# Shaping an antibody Fv against a TetR/AcrR family regulator

The binder covers a mostly helical surface of a TetR/AcrR family transcriptional regulator. Two helices joined by a glycine turn, together with a neighboring helix, present leucines and isoleucines bordered by polar and charged side chains. All structures and binding outcomes here are computational estimates, and none has been measured.

Target sequence: MSALNEESRQIVASLAQRVGPDADTARIAQAIVSTLQAIDAALTPIIGQQGVAALYRRSLHLCASRHPRVAHLSDRVQASLDLKALDSVLVTESEADALLFGEVMLTTFYELLTTLIGPSLTARLLRDVWTPSLSDTSAQENSP

Starting Fv: VH: EVKLQESGPSLVKPSQTLSLTCSVTGDSLSDLYLSWIRQFPGNRLEYMGFVFLSGTTIYNPSLKSRISITRDTSKNQYYLDLNSVTTEDTAVYYCANTGGAYWGQGTTVTVSS VL: DIELTQSPATLSVTPGNSVSISCRASQSVEYSSGRNFLFWYQQKSHESPRLLIKYASELLSGIPSRFSGSGSGTDFTLSINSVETEDLAVYFCQQNYNVLPTFGGGTKLEIK

Computed backbone of the complex, before any changes:
């Protein structure tokens, strides 16, 4: 990989903004968990709690080759996310490793959802996750 | 490993509501929604809509006020209701999983007096 | 909506010869990653559609290697090398780029 697509660049930028300057590992873990919570809030009303948990578990599994300390978490995921467990692992990482995990995990999650439901619907469902403070109320315009 | 089966009446009178059931067995990690698709005489396929696990639906705008897709999670069944049918709704009706790897065998519905 | 136009509508071939089926999209179905959200289905008489190719060129497991897909953006081709009698079917392209998926009108492959 040498270049990120537009959506991956947006995700990386959003995470960087949540992290802020001079962040320690605890702050980075908090930013990652907060982003996943926003994703959960956006997706659960649509694909259900089990659907979000399945995507989360699959994304953790796909990240395991690069981040072996999170590999066991995917085996423990059930019908819902366990973000406390993720936070506990991430706070033990270096700042660089935690940030890399966040970038890879979030872009992997986005790409997995995209392959399942297509680009236009994915962008619509997650629009406010990346720009939450300026969200328009477009739910009443959600018609195919 | 996912199996889908459509069921319901084969003959419906004009102006009535067409009601079909899709029964699903098996699990798939990729199943986020279930789709209803119909095929007219002459082979044209039309995507009618889909329902997510939550019950949230997306419908084809051409069917907007006539279609309802619902789910019963306890029975693992999905339902299609199409109101105010005409002879133009005569078709084979399919359900399909996310990604279209598994389709039911289809059920033929004729709208006729 | 993204409209898909297939050509030809009907195609007759002698077994052993090769064929190509065209699908043109009214808008690009190429995602920013380079992946094309274009799919090919085969439907034999009295059967439901069967997925052959996903993402323009990815052949599903169990599909004979004589089937292949190519193209990007708006122009796509399904190719069948050395057609066999079992390939008698209608072939459809389908896009899943937009919220509402759409299908091409189909191409009927007849075997002489």
């Amino acid at each position: 990989m040498s270049a990120l697509n537009e959506e991956s660049r947006q995700i990386v930028a959003s995470l960087a903004q949540r992290v802020g300057p001079d962040a320690d590992t605890a702050r980075i873990a908090q930013a990652i968990v907060s982003t996943l919570q926003a994703i959960d809030a956006a997706l659960t009303p649509i694909i259900g709690q089990q659907g979000v948990a399945a995507l989360y578990r699959r994304s953790l599994h796909l990240c395991a080759s690069r981040h072996p300390r999170v590999a066991h978490l995917s085996d423990r995921v059930q019908a819902s996310l366990d973000l406390k467990a993720l936070d506990s692992v991430l706070v033990t990482e270096s700042e660089a490793d935690a940030l890399l995990f966040g970038e890879v995990m979030l872009t992997t999650f986005y790409e997995l959802l995209t392959t399942l439901i297509g680009p236009s619907l994915t962008a619509r469902l997650l629009r406010d996750v990346w720009t939450p403070s300026l969200s328009d109320t477009s739910a009443q315009e959600n018609s195919p | 490993e996912v199996k889908l089966q459509e069921s319901g009446p084969s003959l419906v009178k004009p102006s009535q509501t067409l009601s079909l059931t899709c029964s699903v067995t098996g699990d798939s990690l990729s199943d986020l929604y279930l789709s209803w698709i119909r095929q007219f005489p002459g082979n044209r396929l039309e995507y009618m809509g889909f329902v997510f696990l939550s019950g949230t639906t997306i419908y084809n705008p051409s069917l907007k006020s006539r279609i309802s897709i619902t789910r019963d999670t306890s029975k693992n069944q999905y339902y299609l209701d199409l109101n105010s049918v005409t002879t133009e709704d005569t078709a084979v009706y399919y359900c399909a999983n996310t990604g279209g790897a598994y389709w039911g065998q289809g059920t033929t519905v004729t709208v006729s007096s | 909506d993204i409209e898909l136009t297939q050509s030809p509508a009907t195609l007759s071939v002698t077994p052993g010869n090769s064929v190509s089926i065209s699908c043109r999209a009214s808008q690009s179905v190429e995602y920013s990653s380079g992946r094309n959200f274009l799919f090919w289905y085969q439907q034999k008489s009295h059967e439901s559609p069967r997925l052959l190719i996903k993402y323009a060129s990815e052949l599903l497991s169990g599909i004979p290697s004589r089937f292949s897909g190519s193209g990007s953006g708006t122009d796509f081709t399904l190719s069948i090398n050395s057609v066999e009698t079992e390939d008698l079917a209608v072939y459809f392209c389908q896009q899943n780029y937009n919220v509402l998926p759409t299908f091409g009108g189909g191409t009927k492959l007849e075997i002489k």

Numbering runs sequentially along each chain rather than by an antibody scheme. Binder residues are labelled VH or VL, and unlabelled residues belong to the target.

At the start, VH covers Ile46, Ile47, Leu116, Ile117 and Leu121, while VL spans the turn from Thr114 to Leu121 and reaches Asn5 and Glu7. Each step mutates the working design, meaning the best one so far, and is compared with it.

## Step 1

VH S30G, T56V and G99Q with VL N98D give a predicted gain and become part of the working design. VH Gln99 reaches Leu116, which glycine did not, and VH Leu32 picks up Ile47. VH Val56 gives up threonine's hydrogen bond to the Pro45 backbone but stays against Ile46, a suitably nonpolar neighbor. VL Asp98 loses the hydrogen bond to Ser120, and VH Gly30 a faint touch on Leu116. Better nonpolar contact may outweigh these losses, though no mutation is isolated.

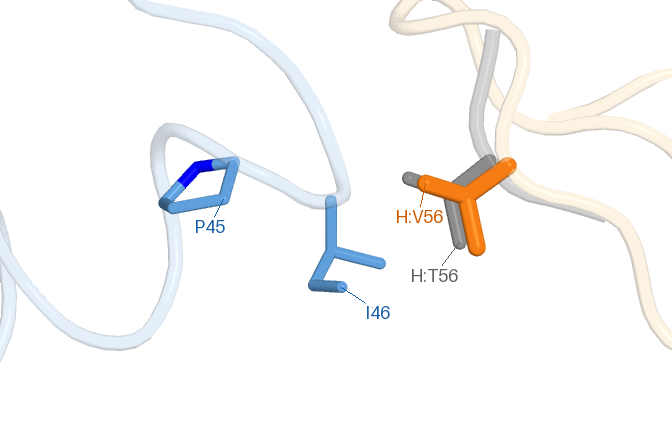
VH T56V beside Pro45 and Ile46, with the old side chain gray, the new one orange and target residues blue. Here and below, any dashes link polar atoms that lie close in one sampled model; the discussion ignores those that don't recur across predictions.

## Step 2

With VH L32M and Y33W, predicted affinity decreases. In CDR-H1, VH Met32 keeps Ile47 and Leu116 and adds Leu55, while VH Trp33 rests on Ile117 as tyrosine did. The contacts do not explain the loss, and the pair is dropped.

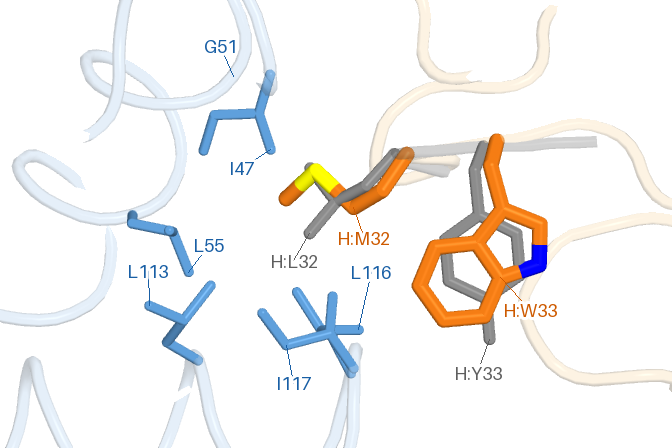
VH L32M and Y33W near Ile47, Leu55, Leu116 and Ile117.

## Step 3

VH F52M with VL Y31V, Y55H and V99D ranks far lower. The variant cannot be placed reliably, so only the old contacts offer clues. VH Phe52 covered Ile46 and Ile47, VL Tyr31 lay against Glu7, Thr114 and Pro119, VL Tyr55 hydrogen-bonded to the Thr115 backbone, and VL Val99 met Ser120 and Leu121. Replacing several large aromatic side chains at once probably removes too much fitted surface.

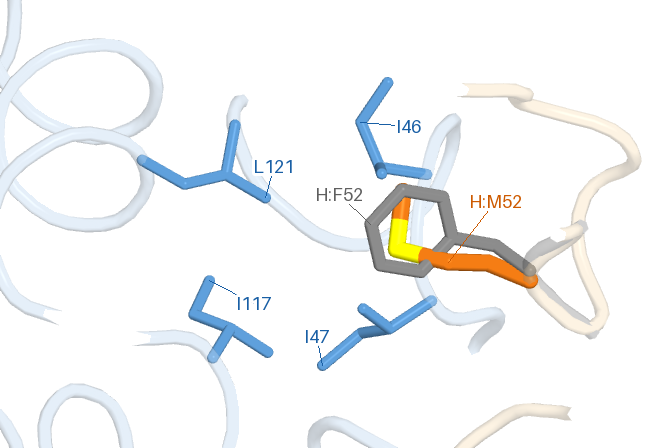
VH F52M laid onto the earlier pose, near Ile46, Ile47, Ile117 and Leu121.

## Step 4

The variant carrying VH T57A and VL E30L is superior by the score and becomes the working design. Neither position, in CDR-H2 and CDR-L1 respectively, holds a consistent target contact before or after. An indirect effect on loop shape or charge is possible, but the contacts give no explanation.

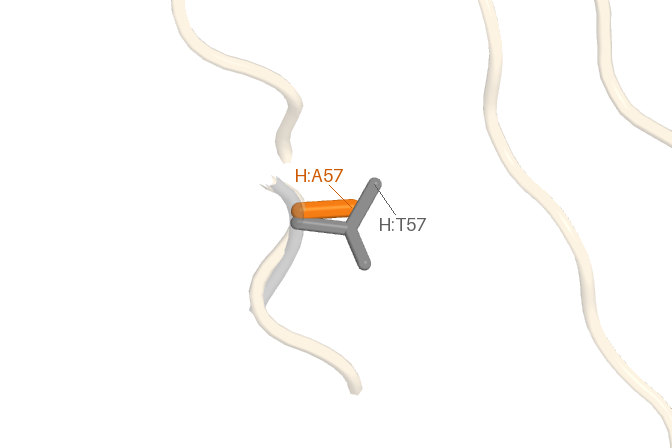
VH T57A, with no target residue close enough to draw.

## Step 5

VH L32E with VL Y31F, F37D and Y97F brings a large predicted loss, and no trustworthy pose emerges. VH Leu32 had contacted Leu116, and VL Phe37 had covered Thr114, Thr115, Gly118 and Pro119. Burying carboxylates there is likely costly. VL Phe31 also lacks the hydroxyl of the tyrosine that hydrogen-bonds to Glu111 in the working design. VL Tyr97 bonds to Ser120 through its backbone, so its hydroxyl may matter less.

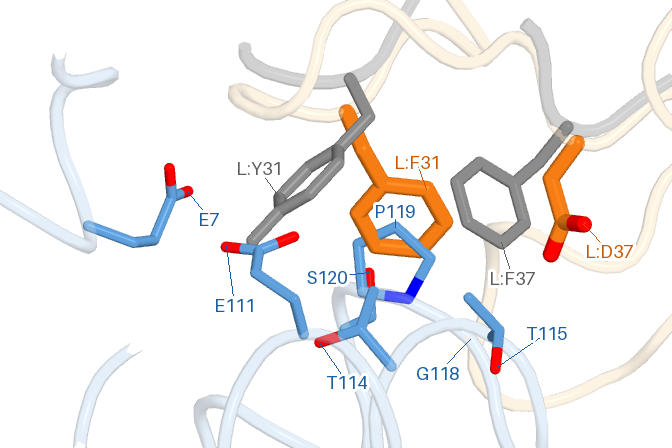
VL Y31F and F37D laid onto the earlier pose, near Glu7, Glu111, Thr114, Thr115 and Pro119.

## Step 6

VL N96G and V99T leave predicted affinity essentially unchanged, so the working design stands. In CDR-L3, VL Asn96 only grazed the stretch from Leu116 to Pro119, and glycine still brushes Gly118 and Pro119. VL Thr99, similar in shape to valine, keeps Leu121 but loses Ser120. The lost contacts appear minor, unless the mutations offset each other.

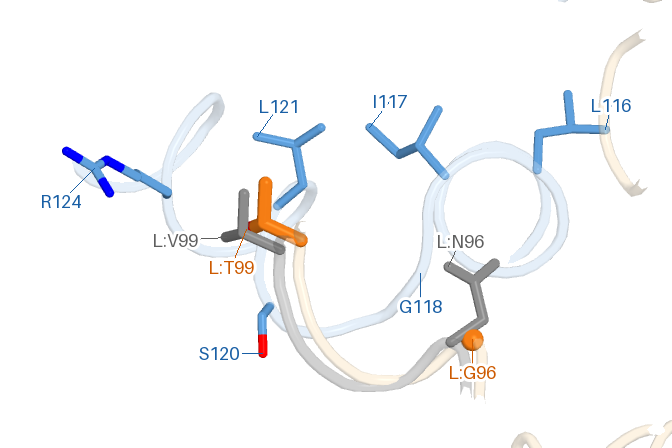
VL V99T and N96G near Leu116, Gly118, Ser120, Leu121 and Arg124.

## Step 7

VH V56I with VL R35K and F37Y is predicted to bind far worse. VH Ile56 retains Ile46, and VL Lys35, like the arginine, only skims the target. VL Tyr37 keeps Thr114 and Pro119 but loses Thr115 and Gly118. Elsewhere, VL Tyr31 parts from Glu111 and VH Ile58 from Leu121. One plausible reading is that the added hydroxyl fits poorly against the turn and shifts the binder.

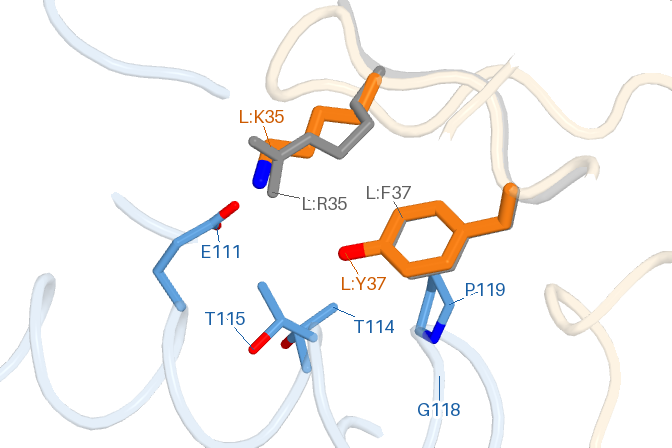
VL F37Y and R35K near Glu111, Thr114, Thr115, Gly118 and Pro119.

## Step 8

VH Y33I with VL L100V ranks lower. VH Ile33 still meets Ile117, and VL position 100 has no lasting contact either way. Although VH Leu32 gains Gly51, VH Phe52 and VH Ile58 both lose Leu121, and VH Gln99 loses Leu116. The tyrosine ring may help seat its neighbors on the hydrophobic patch.

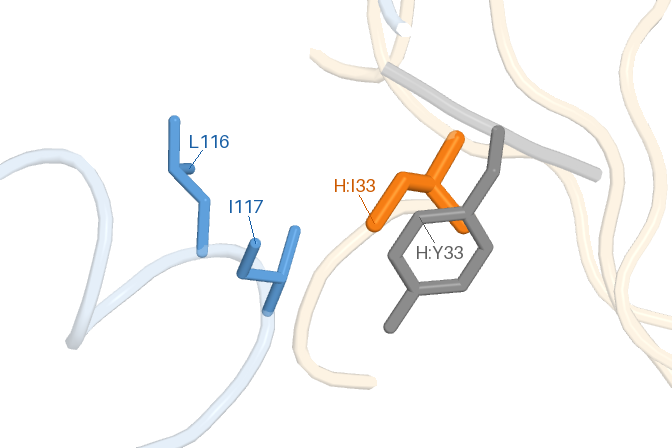
VH Y33I beside Leu116 and Ile117.

## Step 9

After VH I58V and VL F37L, predicted affinity decreases sharply, and the binder's placement becomes uncertain. Both mutations keep hydrophobic character but shrink a contacting side chain: VH Ile58 lay against Leu121, and VL Phe37 across the Gly118 turn. Together with steps 5 and 7, this suggests that the turn suits a plain, flat ring, although VL Phe37 is not changed alone in any of them.

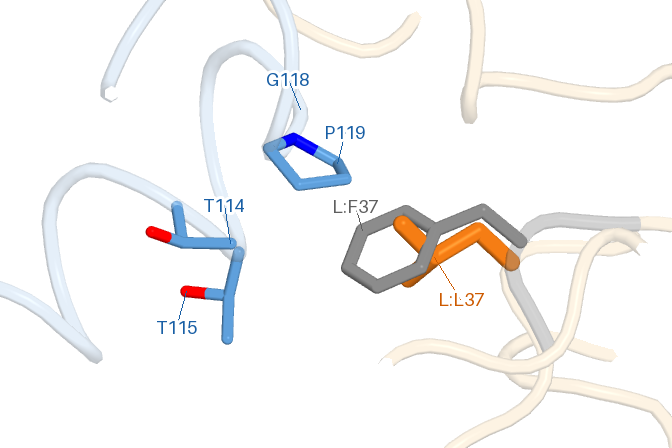
VL F37L with Thr114, Thr115, Gly118 and Pro119.

## Step 10

VH Y33I with VL S57T and N96G is inferior by the score. VH Ile33 now only grazes Leu116 and Ile117, VL Gly96 skims the turn, and VL position 57 stays out of contact. VH Phe52 loses Leu121, VL Phe37 loses Gly118, and VL Tyr55 loses its bond to Thr115. The overlap with step 8 makes VH Y33I the likeliest cause.

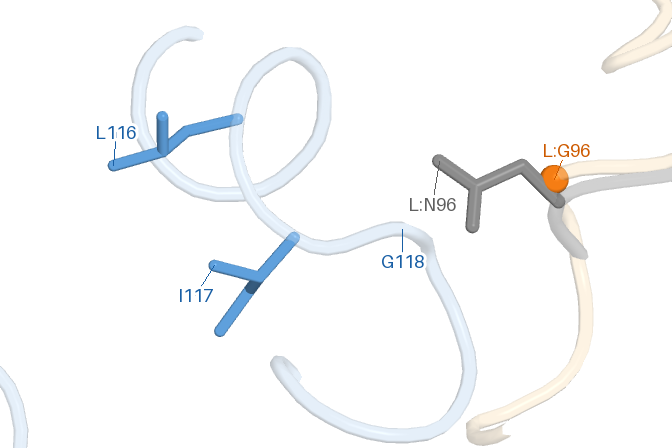
VL N96G near Leu116, Ile117 and Gly118.

## Step 11

VH G30R and L32F with VL S33N and Y97W produce a predicted loss. VH Phe32 extends beyond Leu116 to Ile47, Gly51 and Leu55, while VH Arg30 and VL Asn33 make little or no contact. VL Trp97 leans on Pro119 and Ser120 but keeps only part of the hydrogen bonding to Ser120, and VL Tyr31 loses its packing against Glu111. As in step 2, wider contact from VH position 32 comes without a net benefit, and here extra bulk may disturb the VL side.

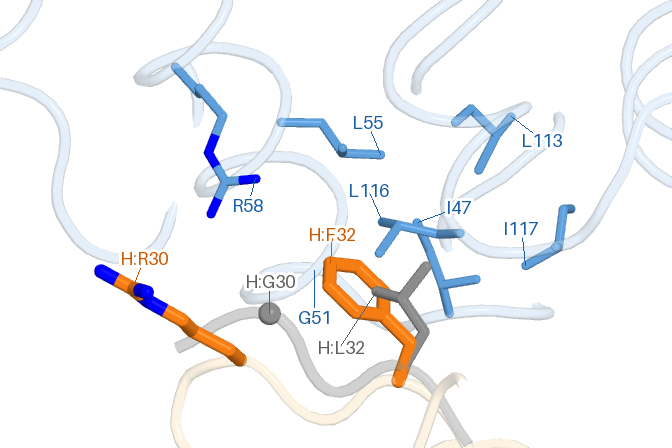
VH L32F and G30R near Ile47, Gly51, Leu55, Arg58 and Leu116.

## Step 12

With VH Q99G and VL N96G and V99E, predicted affinity increases, and all three are carried forward. VL Glu99 keeps valine's contacts with Ser120 and Leu121 and adds a salt bridge to Arg124, while VL Asp98 gains a hydrogen bond to Ser120. VH Gly99 surrenders glutamine's contact with Leu116 and its bond to the Thr115 backbone, and VL Gly96 sheds only glancing contacts. Since VL N96G brought no gain alongside threonine in step 6, the salt bridge is the likeliest contributor, though it is not isolated.

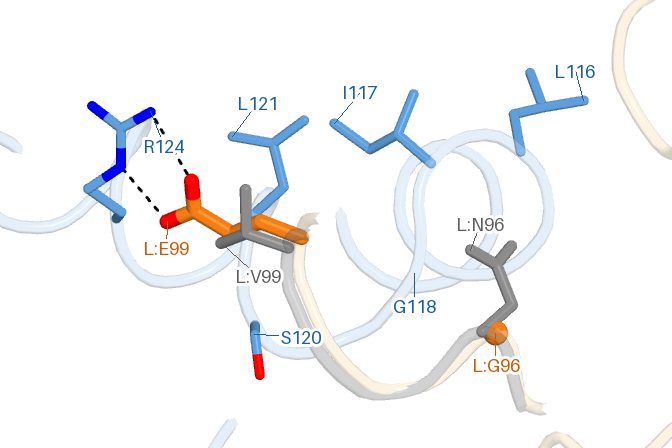
VL V99E and N96G near Gly118, Ser120, Leu121 and Arg124.

## Step 13

VH S54Y and I58H with VL S32I rank far lower. VH Ser54 had hydrogen-bonded to the backbones of Pro45 and Ile46; tyrosine lies against Pro45 and Gly48 and bonds only to Ile46. VL Ile32 touches Asn5 and Glu6 but cannot replace serine's bonds to Asn5 and Glu7. VH His58 trades Leu121 for a hydrogen bond to Arg124. The VL Tyr31 bond to Glu111 and the VL Asp98 bond to Ser120 also vanish, so lost polar contacts plausibly account for much of the drop.

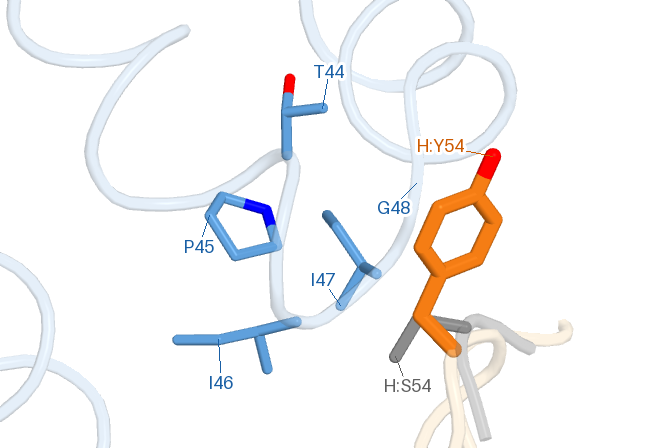
VH S54Y beside Pro45, Ile46, Ile47 and Gly48.

## Step 14

VH F50D with VL Y55F, G96N and D98G is predicted to bind worse. VH Asp50 abandons Leu121, which VH Phe52 also loses. VL Phe55 still meets Thr115 but has no hydroxyl for its backbone, and VL Gly98 loses the bond to Ser120. VL Asn96 restores only light touches around the turn, apparently too little to offset reduced hydrophobic cover and hydrogen bonding.

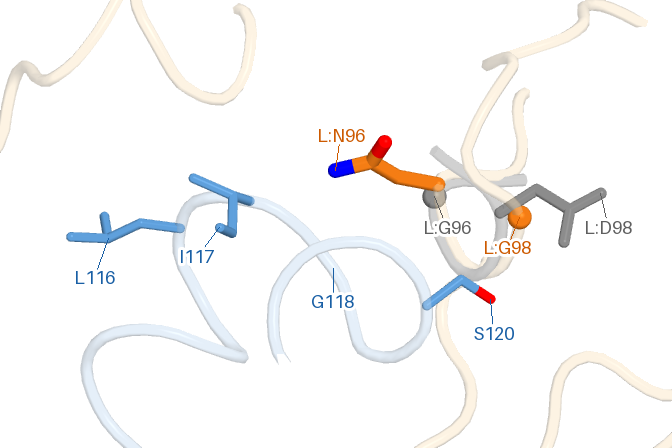
VL G96N and D98G near Leu116, Ile117, Gly118 and Ser120.

## Step 15

VH F52L and L53V with VL Y97F give a large predicted loss. VH Phe52 bridged Ile46, Ile47 and Leu121, whereas leucine reaches only Ile46, although VH Val53 settles against Ile47. VH Val56 loses Ile46, and hydrogen bonds disappear from VH Tyr33 to the Leu116 backbone and from VL Asp98 to Ser120. VL Phe97 preserves tyrosine's contacts, which points toward the missing ring at VH position 52.

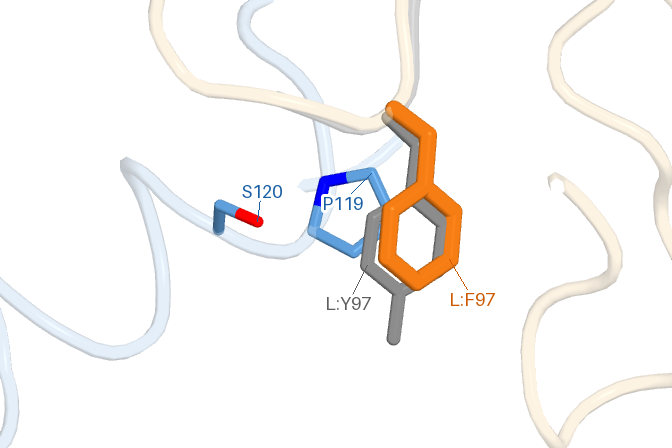
VL Y97F beside Pro119 and Ser120.

## Step 16

VH F52V with VL Y31N, G96K and E99D is far inferior by the score, with no dependable model of the complex. The mutations remove the VH ring over Ile46, Ile47 and Leu121 and the VL ring against Glu111, Thr114 and Pro119. VL Lys96 may crowd the turn, and VL Asp99 may be too short to reach Arg124 as glutamate did. These effects cannot be separated.

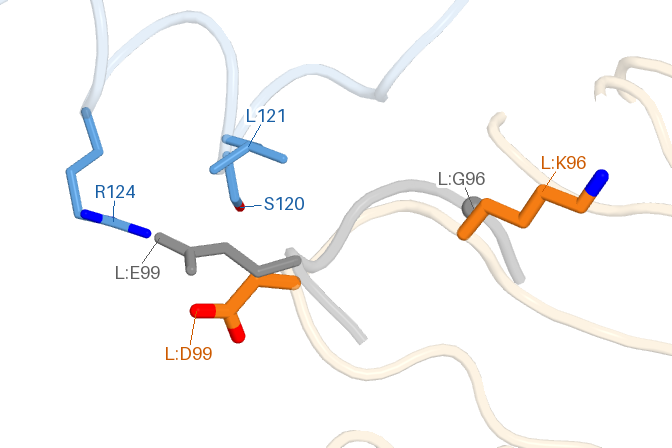
VL E99D and G96K laid onto the earlier pose, near Ser120, Leu121 and Arg124.

## The final design

The working design from step 12 is the best overall. It carries VH S30G, T56V and T57A and VL E30L, N96G, N98D and V99E, with VH position 99 back to glycine. It is predicted to bind far better than the start, with a confidently modelled interface.

Final Fv: VH: EVKLQESGPSLVKPSQTLSLTCSVTGDSLGDLYLSWIRQFPGNRLEYMGFVFLSGVAIYNPSLKSRISITRDTSKNQYYLDLNSVTTEDTAVYYCANTGGAYWGQGTTVTVSS VL: DIELTQSPATLSVTPGNSVSISCRASQSVLYSSGRNFLFWYQQKSHESPRLLIKYASELLSGIPSRFSGSGSGTDFTLSINSVETEDLAVYFCQQGYDELPTFGGGTKLEIK

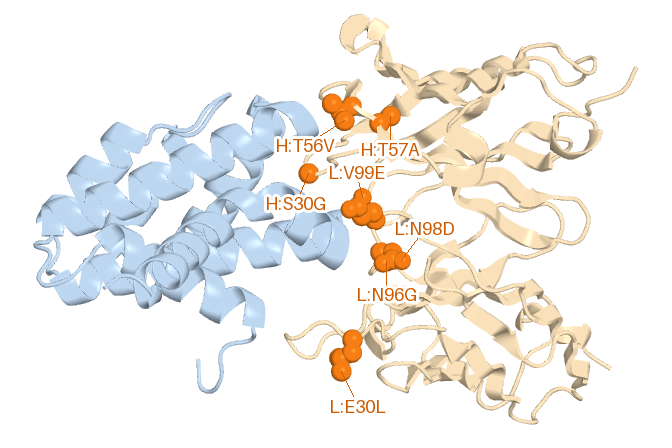
The final complex, with the target pale blue, the binder pale orange and side chains that differ from the start as orange spheres.

## What this target wants from a binder

Because mutations came in groups, preferences at single positions are inferences. On the hydrophobic patch, the predictions favor aromatic cover: VH Phe52 across Ile46, Ile47 and Leu121, VH Phe50 on Leu121, and VH Tyr33 at Leu116 and Ile117. Aliphatic VH Leu32, VH Val56 and VH Ile58 fill in around them. At the Gly118 turn they favor VL Phe37, flanked by VL Tyr31 and by VL Tyr97, whose backbone bonds to Ser120.

Around the rim, they favor small hydrogen-bonding side chains at VH Ser54 and VL Ser32, the hydroxyl of VL Tyr55, and an acidic CDR-L3, with VL Asp98 at Ser120 and VL Glu99 reaching Arg124.

They disfavor shrinking the central rings, placing charge on nonpolar contacts, adding bulk in CDR-H1 and replacing the bonding serines with large side chains. Even conservative substitutions for VL Phe37 accompany large predicted losses.